Scientist: An aspartate sits among exposed hydrophobic side chains on a helix of our target, a carrier domain-containing protein from Nocardia. The binder is an antibody Fv.

The target is: MNRAEVVAEIFALIKRFLPEYEGGNDESISFTAAGVDSLTTVDLIVASESKFGVEIPDTELPKLTTVSDLADYVMQHESDESGAA

The starting design is: VH: EVQLVQSGAEVKKPGESLRISCKGSGYTFSRYFIEWVRQMPGKGLEWMGDIQPRFSIINYSPSFQGHVTISADKSISTAYLQWSSLKASDTAMYYCARDLTAGRGPFGYWGQGTLVTVSS VL: DIVMTQTPLSLPVTPGEPASISCKSSQSLFYGFFDKDLLTWYLQKPGQSPQLLIYWASNRFSGVPDRFSGSGSGTDFTLKISRVEAEDVGVYYCQNGLRNPYTFGQGTKLEIK

Predicted complex (target, then binder):
């Protein structure tokens, strides 16, 4: 996947279970500012690990506060592991 | 196999502190929510709160917010439920449970329970 | 809070006959992220911890006999046992899995008459 596709997929995940999502397509807005609560953030990270075939270490989790942060992590660590399903 | 082993039964007096434990094994402890559920004698199940150790996220039922503290120690795969000052109404069976899935999920695996008796 | 209402609260059953338990939630349990209703059923056998039976309204947990089935959506859910066996006695709970607090129903005590 290219970065634009990764960003689009992350927003699709967010919008799917947050129909009231107010962040638009601005990848720089923090999850908290966009109304993504702590439980929803867990769901998003777990779903992203599965979808993109990445594993996010505990030391990286505090750094991933925006869609942009998450997309950048995915681009740096992506694999084809998720495609095996 | 996934196992949750809880600390033993407790007999306490009102006003005393208490911490009970739930040790997980057979899986990567930090990746799953641990849930705490109260069952008062002869009553149904009440969700108290949970912790996701990987994210350091703790959620409380409004009925238990400020009355108990939930925590975990990832280095020993153990979650805790604690009271700073027990009341007689805290007499109950306390269960821990692990969510079935890494994100939110049903309570797939249950500990054996810890009976806490608080009496004057 | 989402209120979970079970009926009946007591369910005497003759062995070999079917049983049905209703669970109604005060709000929809649909979770768009999973595209599922986050309704869970548990059985607590006498003297035991609760055990998972059905999740996402209709998914049978591993090892649960196929005589147990769940159905329903939105706010109305049903647990069915096609042929009750003696080992099925205990208290059945439904639970809201959608939002804090993750409330349980009052329980349905199934017993052999």
């Amino acid at each position: 996947m290219n970065r634009a596709e990764v960003v689009a997929e992350i927003f699709a995940l967010i919008k799917r279970f947050l129909p009231e999502y107010e962040g638009g397509n601005d990848e720089s807005i923090s999850f908290t500012a966009a109304g993504v609560d702590s439980l929803t953030t867990v769901d998003l990270i777990v779903a992203s690990e599965s979808k993109f075939g990445v594993e996010i270490p505990d030391t990286e989790l505090p750094k991933l506060t925006t869609v942009s942060d998450l997309a950048d992590y995915v681009m740096q660590h992506e694999s084809d592991e998720s495609g095996a399903a | 196999e996934v196992q949750l082993v809880q600390s033993g039964a407790e007999v306490k007096k009102p006003g005393e502190s208490l911490r009970i434990s739930c040790k997980g094994s057979g899986y990567t402890f930090s990746r799953y929510f641990i849930e705490w559920v109260r069952q008062m004698p002869g009553k149904g199940l009440e969700w108290m709160g949970d912790i996701q150790p990987r994210f350091s996220i703790i959620n409380y039922s409004p009925s238990f917010q400020g009355h108990v503290t939930i925590s975990a120690d990832k280095s020993i795969s153990t979650a805790y439920l604690q009271w700073s000052s027990l009341k007689a109404s805290d007499t109950a069976m306390y269960y821990c449970a692990r969510d079935l899935t890494a994100g939110r999920g049903p309570f797939g695996y249950w500990g054996q329970g810890t009976l806490v008796t608080v009496s004057s | 809070d989402i209120v979970m209402t079970q009926t009946p609260l007591s369910l005497p059953v003759t062995p070999g006959e079917p049983a049905s338990i209703s669970c109604k939630s005060s709000q929809s349990l649909f979770y768009g992220f999973f595209d599922k209703d986050l309704l869970t059923w548990y059985l607590q056998k006498p003297g035991q911890s609760p055990q998972l039976l059905i999740y996402w309204a209709s998914n049978r947990f591993s090892g649960v006999p196929d005589r147990f089935s769940g159905s329903g959506s939105g706010t109305d859910f049903t647990l069915k046992i096609s042929r009750v066996e003696a080992e099925d006695v205990g208290v059945y709970y439904c639970q809201n899995g959608l939002r804090n607090p993750y409330t349980f129903g009052q329980g349905t005590k199934l017993e052999i008459k």

Colleague: That is Asp43. Numbering runs sequentially along each chain; HC and LC mark the antibody's heavy and light chains, and unmarked residues are the target's. All structures and binding outcomes here are computed, not measured. Each mutant is compared with the reference, the best design so far.

Scientist: What does HC Phe33→Trp/HC Arg104→Lys/LC Tyr102→Asp do?

Colleague: HC Phe33 rests against Leu39 and Val42, and LC Tyr102 grazes Leu39. HC Arg104 touches Leu39 and holds Asp43 through a salt bridge and a backbone hydrogen bond. The mutant comes out behind in the prediction. It has no reliable placement, so contacts cannot say which edit matters.

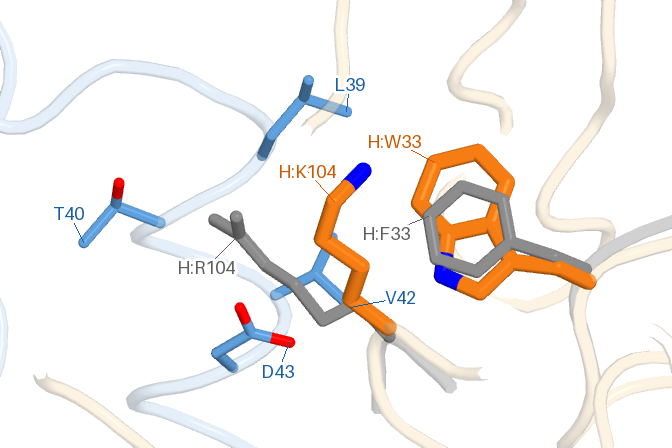
HC Arg104→Lys/HC Phe33→Trp near Leu39, Val42 and Asp43, with old side chains gray, new ones orange and target residues blue. These views use one predicted model apiece and draw its polar contacts as dashes; some don't hold up in repeat predictions, and the text doesn't count them.

Scientist: And HC Arg104→Thr alone, at that bridge to Asp43?

Colleague: The predicted effect is negative, and the new contacts are uncertain. Short, neutral threonine presumably cannot replace arginine's reach and charge.

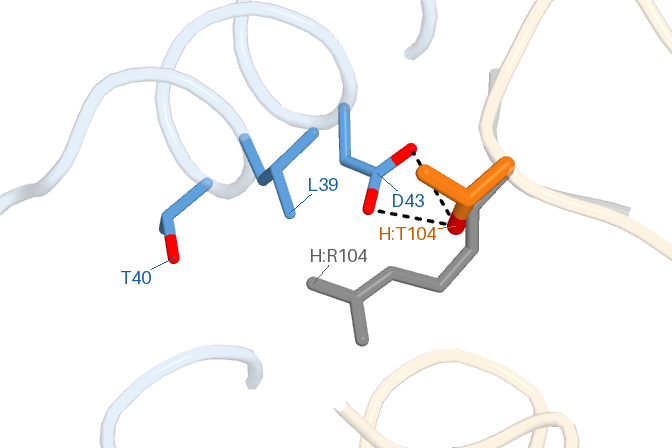
HC Arg104→Thr beside Leu39, Thr40 and Asp43.

Scientist: How about HC Arg31→Tyr/HC Gly103→Trp/LC Gly32→Trp?

Colleague: HC Arg31 pairs with Glu49 and Glu55, HC Gly103 skims Val42, Asp43 and Val46, and the LC Gly32 backbone hydrogen-bonds to Arg16. This comes out far behind in the prediction, without a dependable arrangement. Lost charge pairing or crowding by the tryptophans could be responsible.

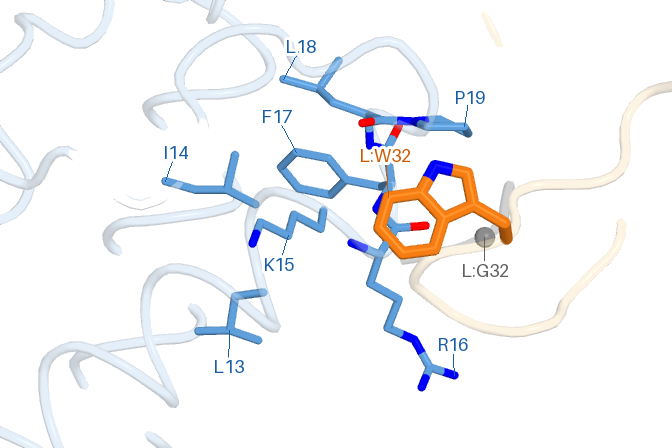
LC Gly32→Trp overlaid on the reference pose near Arg16, Phe17 and Pro19.

Scientist: What if only that neighbor of Arg16 changes, with LC Gly32→Asp?

Colleague: It comes out behind in the prediction. An acid might seem suited to Arg16, but no trustworthy geometry emerges. Perhaps the loop needs glycine's small size or flexibility here.

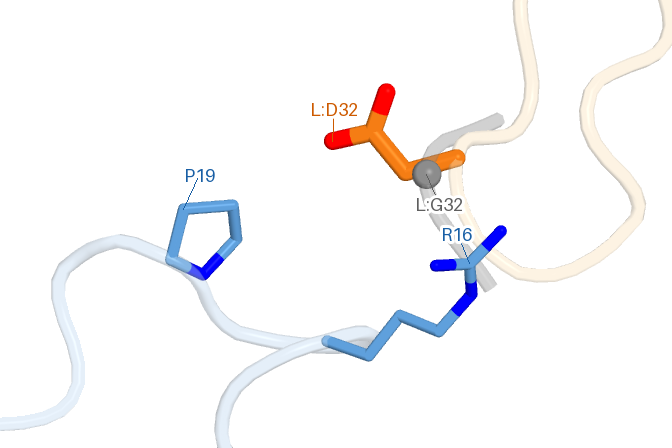
LC Gly32→Asp beside Arg16 and Pro19.

Scientist: What about HC Arg54→Phe/LC Tyr31→Leu/LC Tyr102→Trp?

Colleague: HC Arg54 bridges to Glu49 and Asp58, hydrogen-bonds to the Ile56 backbone and touches Leu61. LC Tyr31 meets Phe17 and hydrogen-bonds to Asp43, while LC Tyr102 brushes Leu39. The predicted effect is strongly negative. The pose is unresolved, but phenylalanine and leucine cannot supply those polar bonds, a plausible cost.

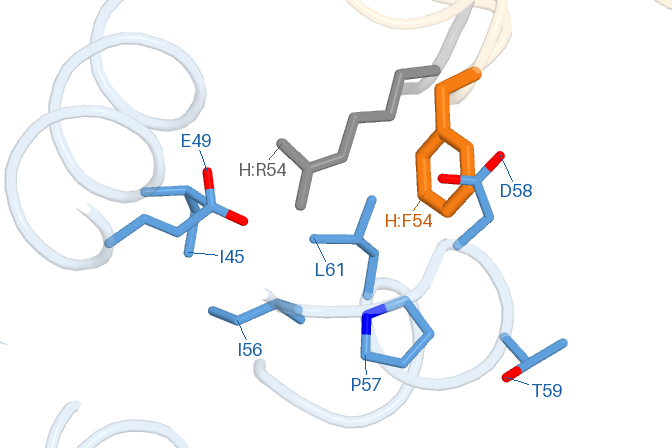
HC Arg54→Phe overlaid on the reference pose near Glu49, Ile56, Asp58 and Leu61.

Scientist: And HC Arg31→Lys/HC Arg54→Asp/HC Phe55→Asp?

Colleague: Both arginines pair with target acids, and HC Phe55 covers Val42, Ile45 and Leu61. The prediction puts this far behind, with no settled placement. The aspartates would probably face repulsion at the acidic patch and lose hydration at the hydrophobic one.

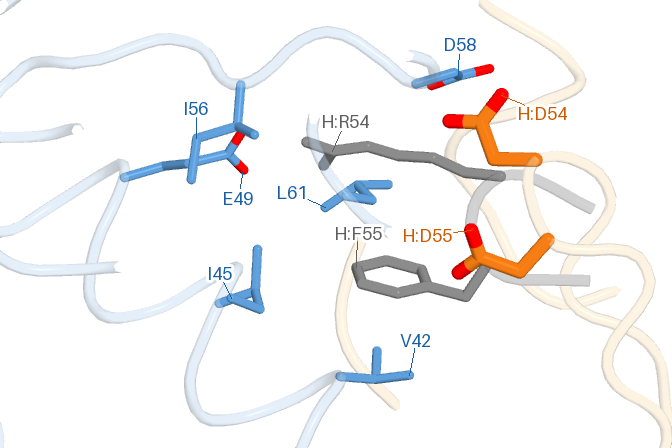
HC Phe55→Asp/HC Arg54→Asp overlaid on the reference pose near Val42, Ile45, Glu49 and Asp58.

Scientist: How does HC Phe55→Tyr/HC Ile57→Gln/HC Asn59→Asp fare?

Colleague: Beside HC Phe55's hydrophobic patch, HC Ile57 leans on Ser38, which HC Asn59 just reaches. The predicted effect is large and negative, leaving the contacts unclear. Added polarity may suit this surface poorly.

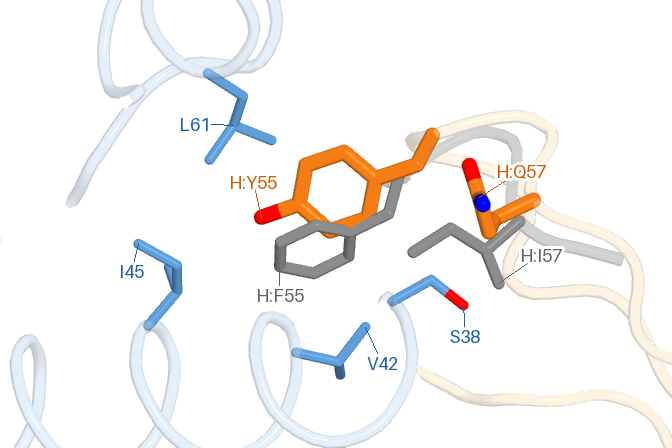
HC Phe55→Tyr/HC Ile57→Gln overlaid on the reference pose near Ser38, Val42, Ile45 and Leu61.

Scientist: LC Tyr31→Ser swaps the ring that meets Phe17 and Asp43 for a small side chain with a hydroxyl. What happens?

Colleague: It comes out far behind in the prediction and cannot be placed reliably. The ring likely both covers Phe17 and carries the hydroxyl out to Asp43.

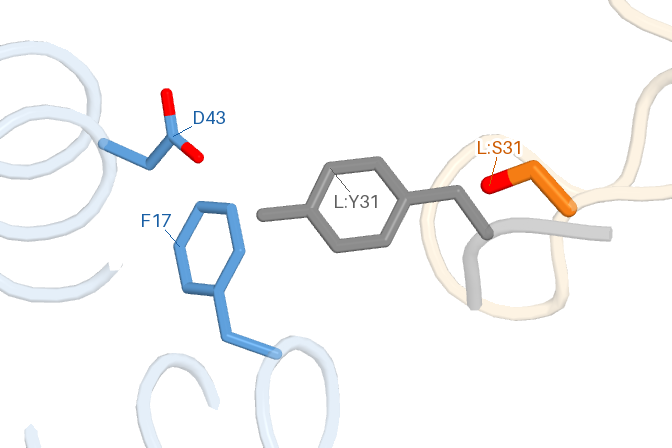
LC Tyr31→Ser beside Phe17 and Asp43.

Scientist: And HC Phe55→Leu, against Val42, Ile45 and Leu61?

Colleague: The predicted effect is strongly negative. With no firm structure to inspect, I infer that hydrophobicity alone is insufficient and that the broad, flat ring matters.

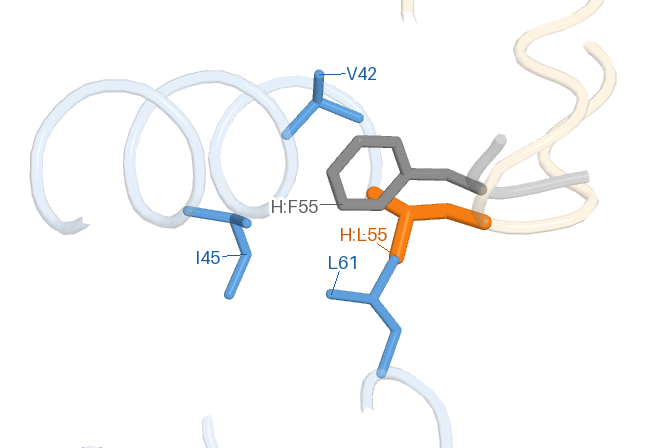
HC Phe55→Leu beside Val42, Ile45 and Leu61.

Scientist: What of HC Ala102→Thr/LC Tyr31→Ser/LC Gly32→Thr?

Colleague: HC Ala102 touches Val46, and the LC pair engages Arg16, Phe17 and Asp43. This falls far behind in the prediction, its geometry uncertain. The serine edit, costly alone, may be explanation enough.

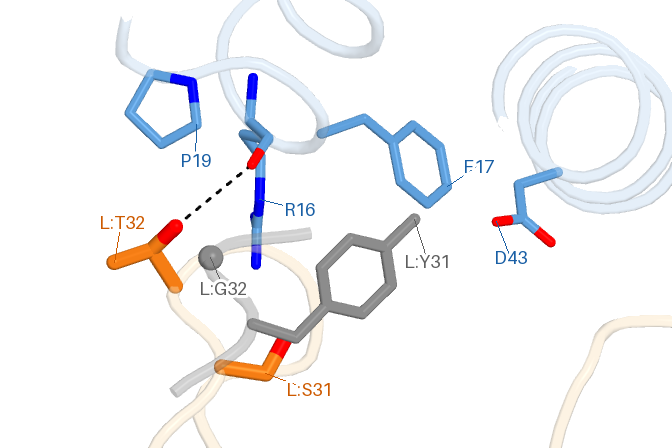
LC Gly32→Thr/LC Tyr31→Ser near Arg16, Phe17 and Asp43.

Scientist: And HC Phe55→Leu/HC Ala102→Arg/HC Arg104→Phe?

Colleague: The originals line the helix from Leu39 to Val46. The predicted effect is heavily negative, with no credible pose. The mutant repeats the unfavorable leucine and removes the charge facing Asp43, so the new arginine's role is unknown.

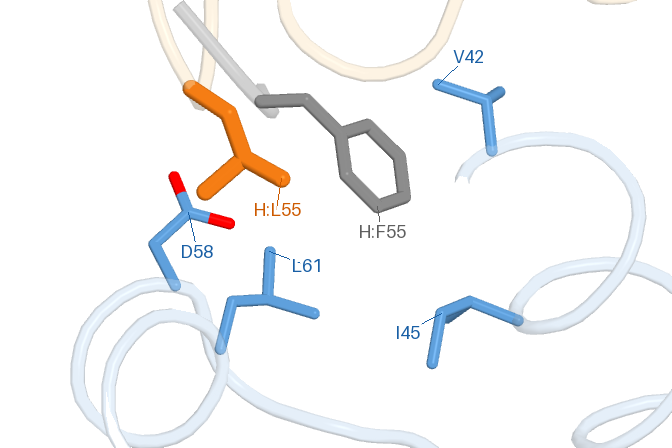
HC Phe55→Leu overlaid on the reference pose near Val42, Ile45 and Leu61.

Scientist: What does HC Ile57→Leu/HC Gly103→Ala/LC Asp35→Arg do?

Colleague: HC Ile57 contacts Ser38, HC Gly103 skims the helix, and LC Asp35 grazes Arg16. This comes out ahead in the prediction and becomes the reference. HC Leu57 reaches Ser38 and Leu39, and HC Ala103 nestles against Asp43 and Val46. Asp58 gains a hydrogen bond from HC Ser30 but loses its bridge to HC Arg54. Closer packing may outweigh placing LC Arg35 near the likewise positive Arg16, though no edit is isolated.

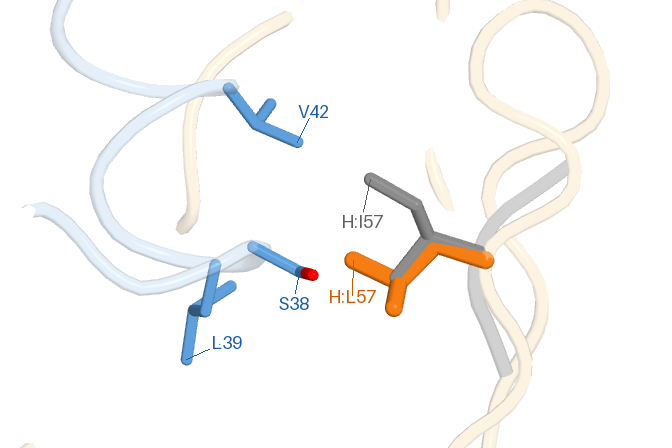
HC Ile57→Leu beside Ser38, Leu39 and Val42.

Scientist: From there, how about HC Phe55→Tyr, over Val42, Ile45 and Leu61?

Colleague: The prediction leaves it far behind, with no dependable contacts. The ring survives, so the hydroxyl probably crowds the patch or is buried without a partner.

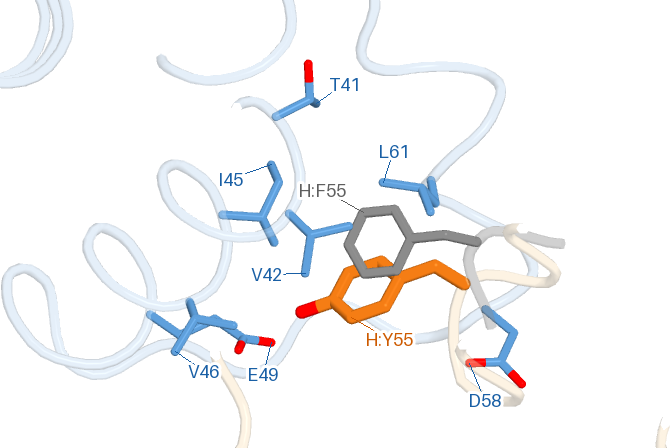
HC Phe55→Tyr near Val42, Ile45, Glu49 and Leu61.

Scientist: And LC Phe33→Gly?

Colleague: LC Phe33 lies against Leu13, Arg16, Phe17, Asp43, Leu44 and Ala47, and its backbone hydrogen-bonds to Arg16. The predicted effect is strongly positive, making this the reference. Glycine keeps only the backbone bond, neighboring LC Phe34 now meets Phe17, and HC Leu57 loses Leu39. Removing the ring may let the loop settle more comfortably, although contacts alone don't explain so large a gain.

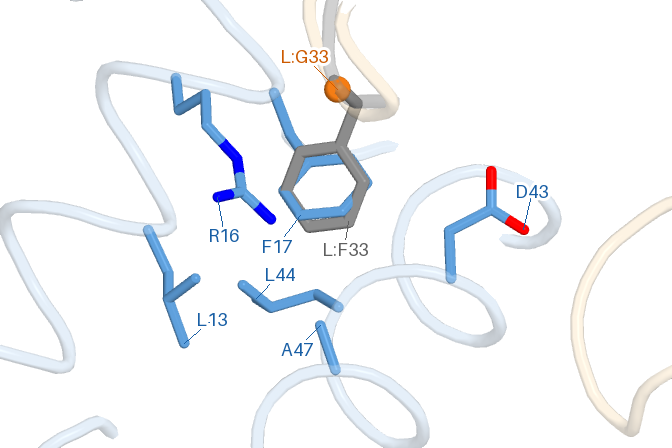
LC Phe33→Gly near Leu13, Arg16, Phe17 and Asp43.

Scientist: What about HC Phe33→Leu/HC Phe55→Leu/HC Ala102→Thr?

Colleague: Together the originals cover Leu39, Val42, Ile45, Val46 and Leu61. The mutant comes out far behind in the prediction, its placement in doubt. Losing the rings likely weakens hydrophobic packing.

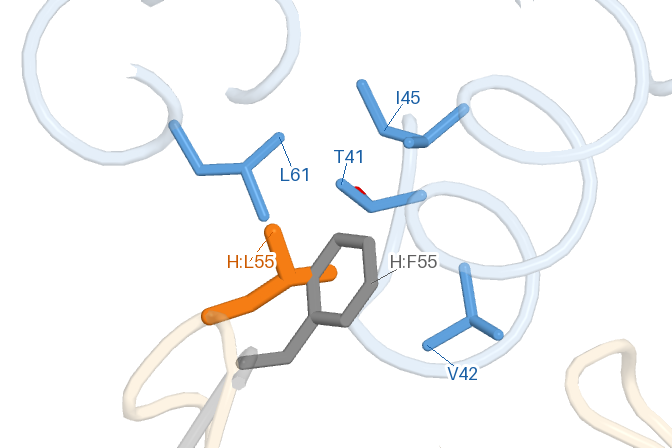
HC Phe55→Leu beside Thr41, Val42, Ile45 and Leu61.

Scientist: And HC Ser30→Phe/HC Tyr32→Lys/HC Leu57→Phe?

Colleague: HC Ser30 hydrogen-bonds to Asp58, HC Tyr32 has no consistent target partner, and HC Leu57 touches Ser38. The predicted effect is strongly negative. HC Phe57 spreads over Ser38, Thr41 and Val42, while HC Phe30 and HC Lys32 make no lasting contact. HC Ala103 trades Asp43 and Val46 for Val42, and HC Arg104 hydrogen-bonds to Thr40 but loses its backbone bond to Asp43. The added bulk may displace the antibody from its anchors.

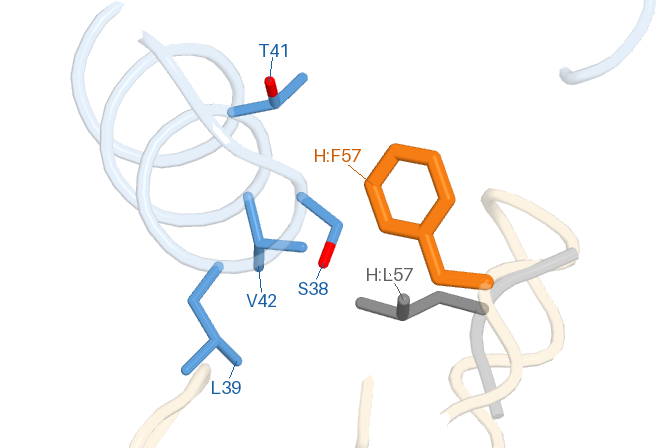
HC Leu57→Phe beside Ser38, Leu39, Thr41 and Val42.

Scientist: Which design is best overall?

Colleague: The one carrying HC Ile57→Leu/HC Gly103→Ala/LC Phe33→Gly/LC Asp35→Arg. It comes out far ahead of the start in the prediction, with a confidently modelled interface.

Its sequence is: VH: EVQLVQSGAEVKKPGESLRISCKGSGYTFSRYFIEWVRQMPGKGLEWMGDIQPRFSLINYSPSFQGHVTISADKSISTAYLQWSSLKASDTAMYYCARDLTAARGPFGYWGQGTLVTVSS VL: DIVMTQTPLSLPVTPGEPASISCKSSQSLFYGGFRKDLLTWYLQKPGQSPQLLIYWASNRFSGVPDRFSGSGSGTDFTLKISRVEAEDVGVYYCQNGLRNPYTFGQGTKLEIK

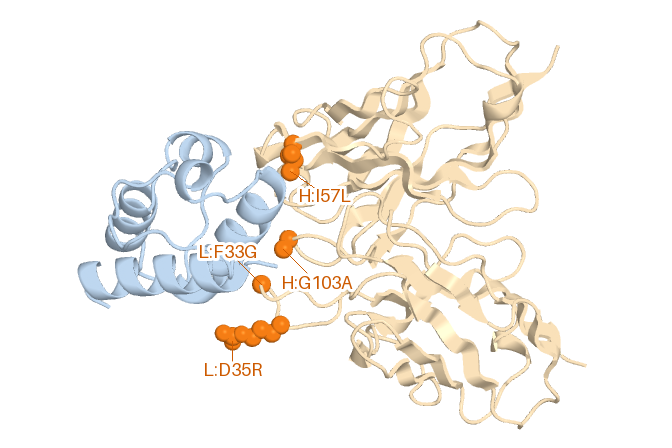
The final complex, with the target pale blue, the binder pale orange and side chains differing from the start as orange spheres.

Scientist: So what does this target want from a binder?

Colleague: The predictions favor surrounding Asp43 with a long, positive HC Arg104 and the ring and hydroxyl of LC Tyr31. They favor phenylalanine at HC 55 over Val42, Ile45 and Leu61, where even leucine and tyrosine fall well short. The best model also keeps HC Phe33 on Leu39 and Val42, HC Arg31 and HC Arg54 at Glu49, and HC Ser30 and HC Lys74 at Asp58, though none is tested alone.

Small residues appear to suit the close approaches: alanines at HC 102 and 103 against Val46, and glycines at LC 32 and 33 near Arg16, with LC Phe34 covering Phe17. The predictions argue against removing the charges facing the target's acids, putting polar groups on its hydrophobic patch, or adding bulk at those LC glycines, even when a large side chain offers more contact.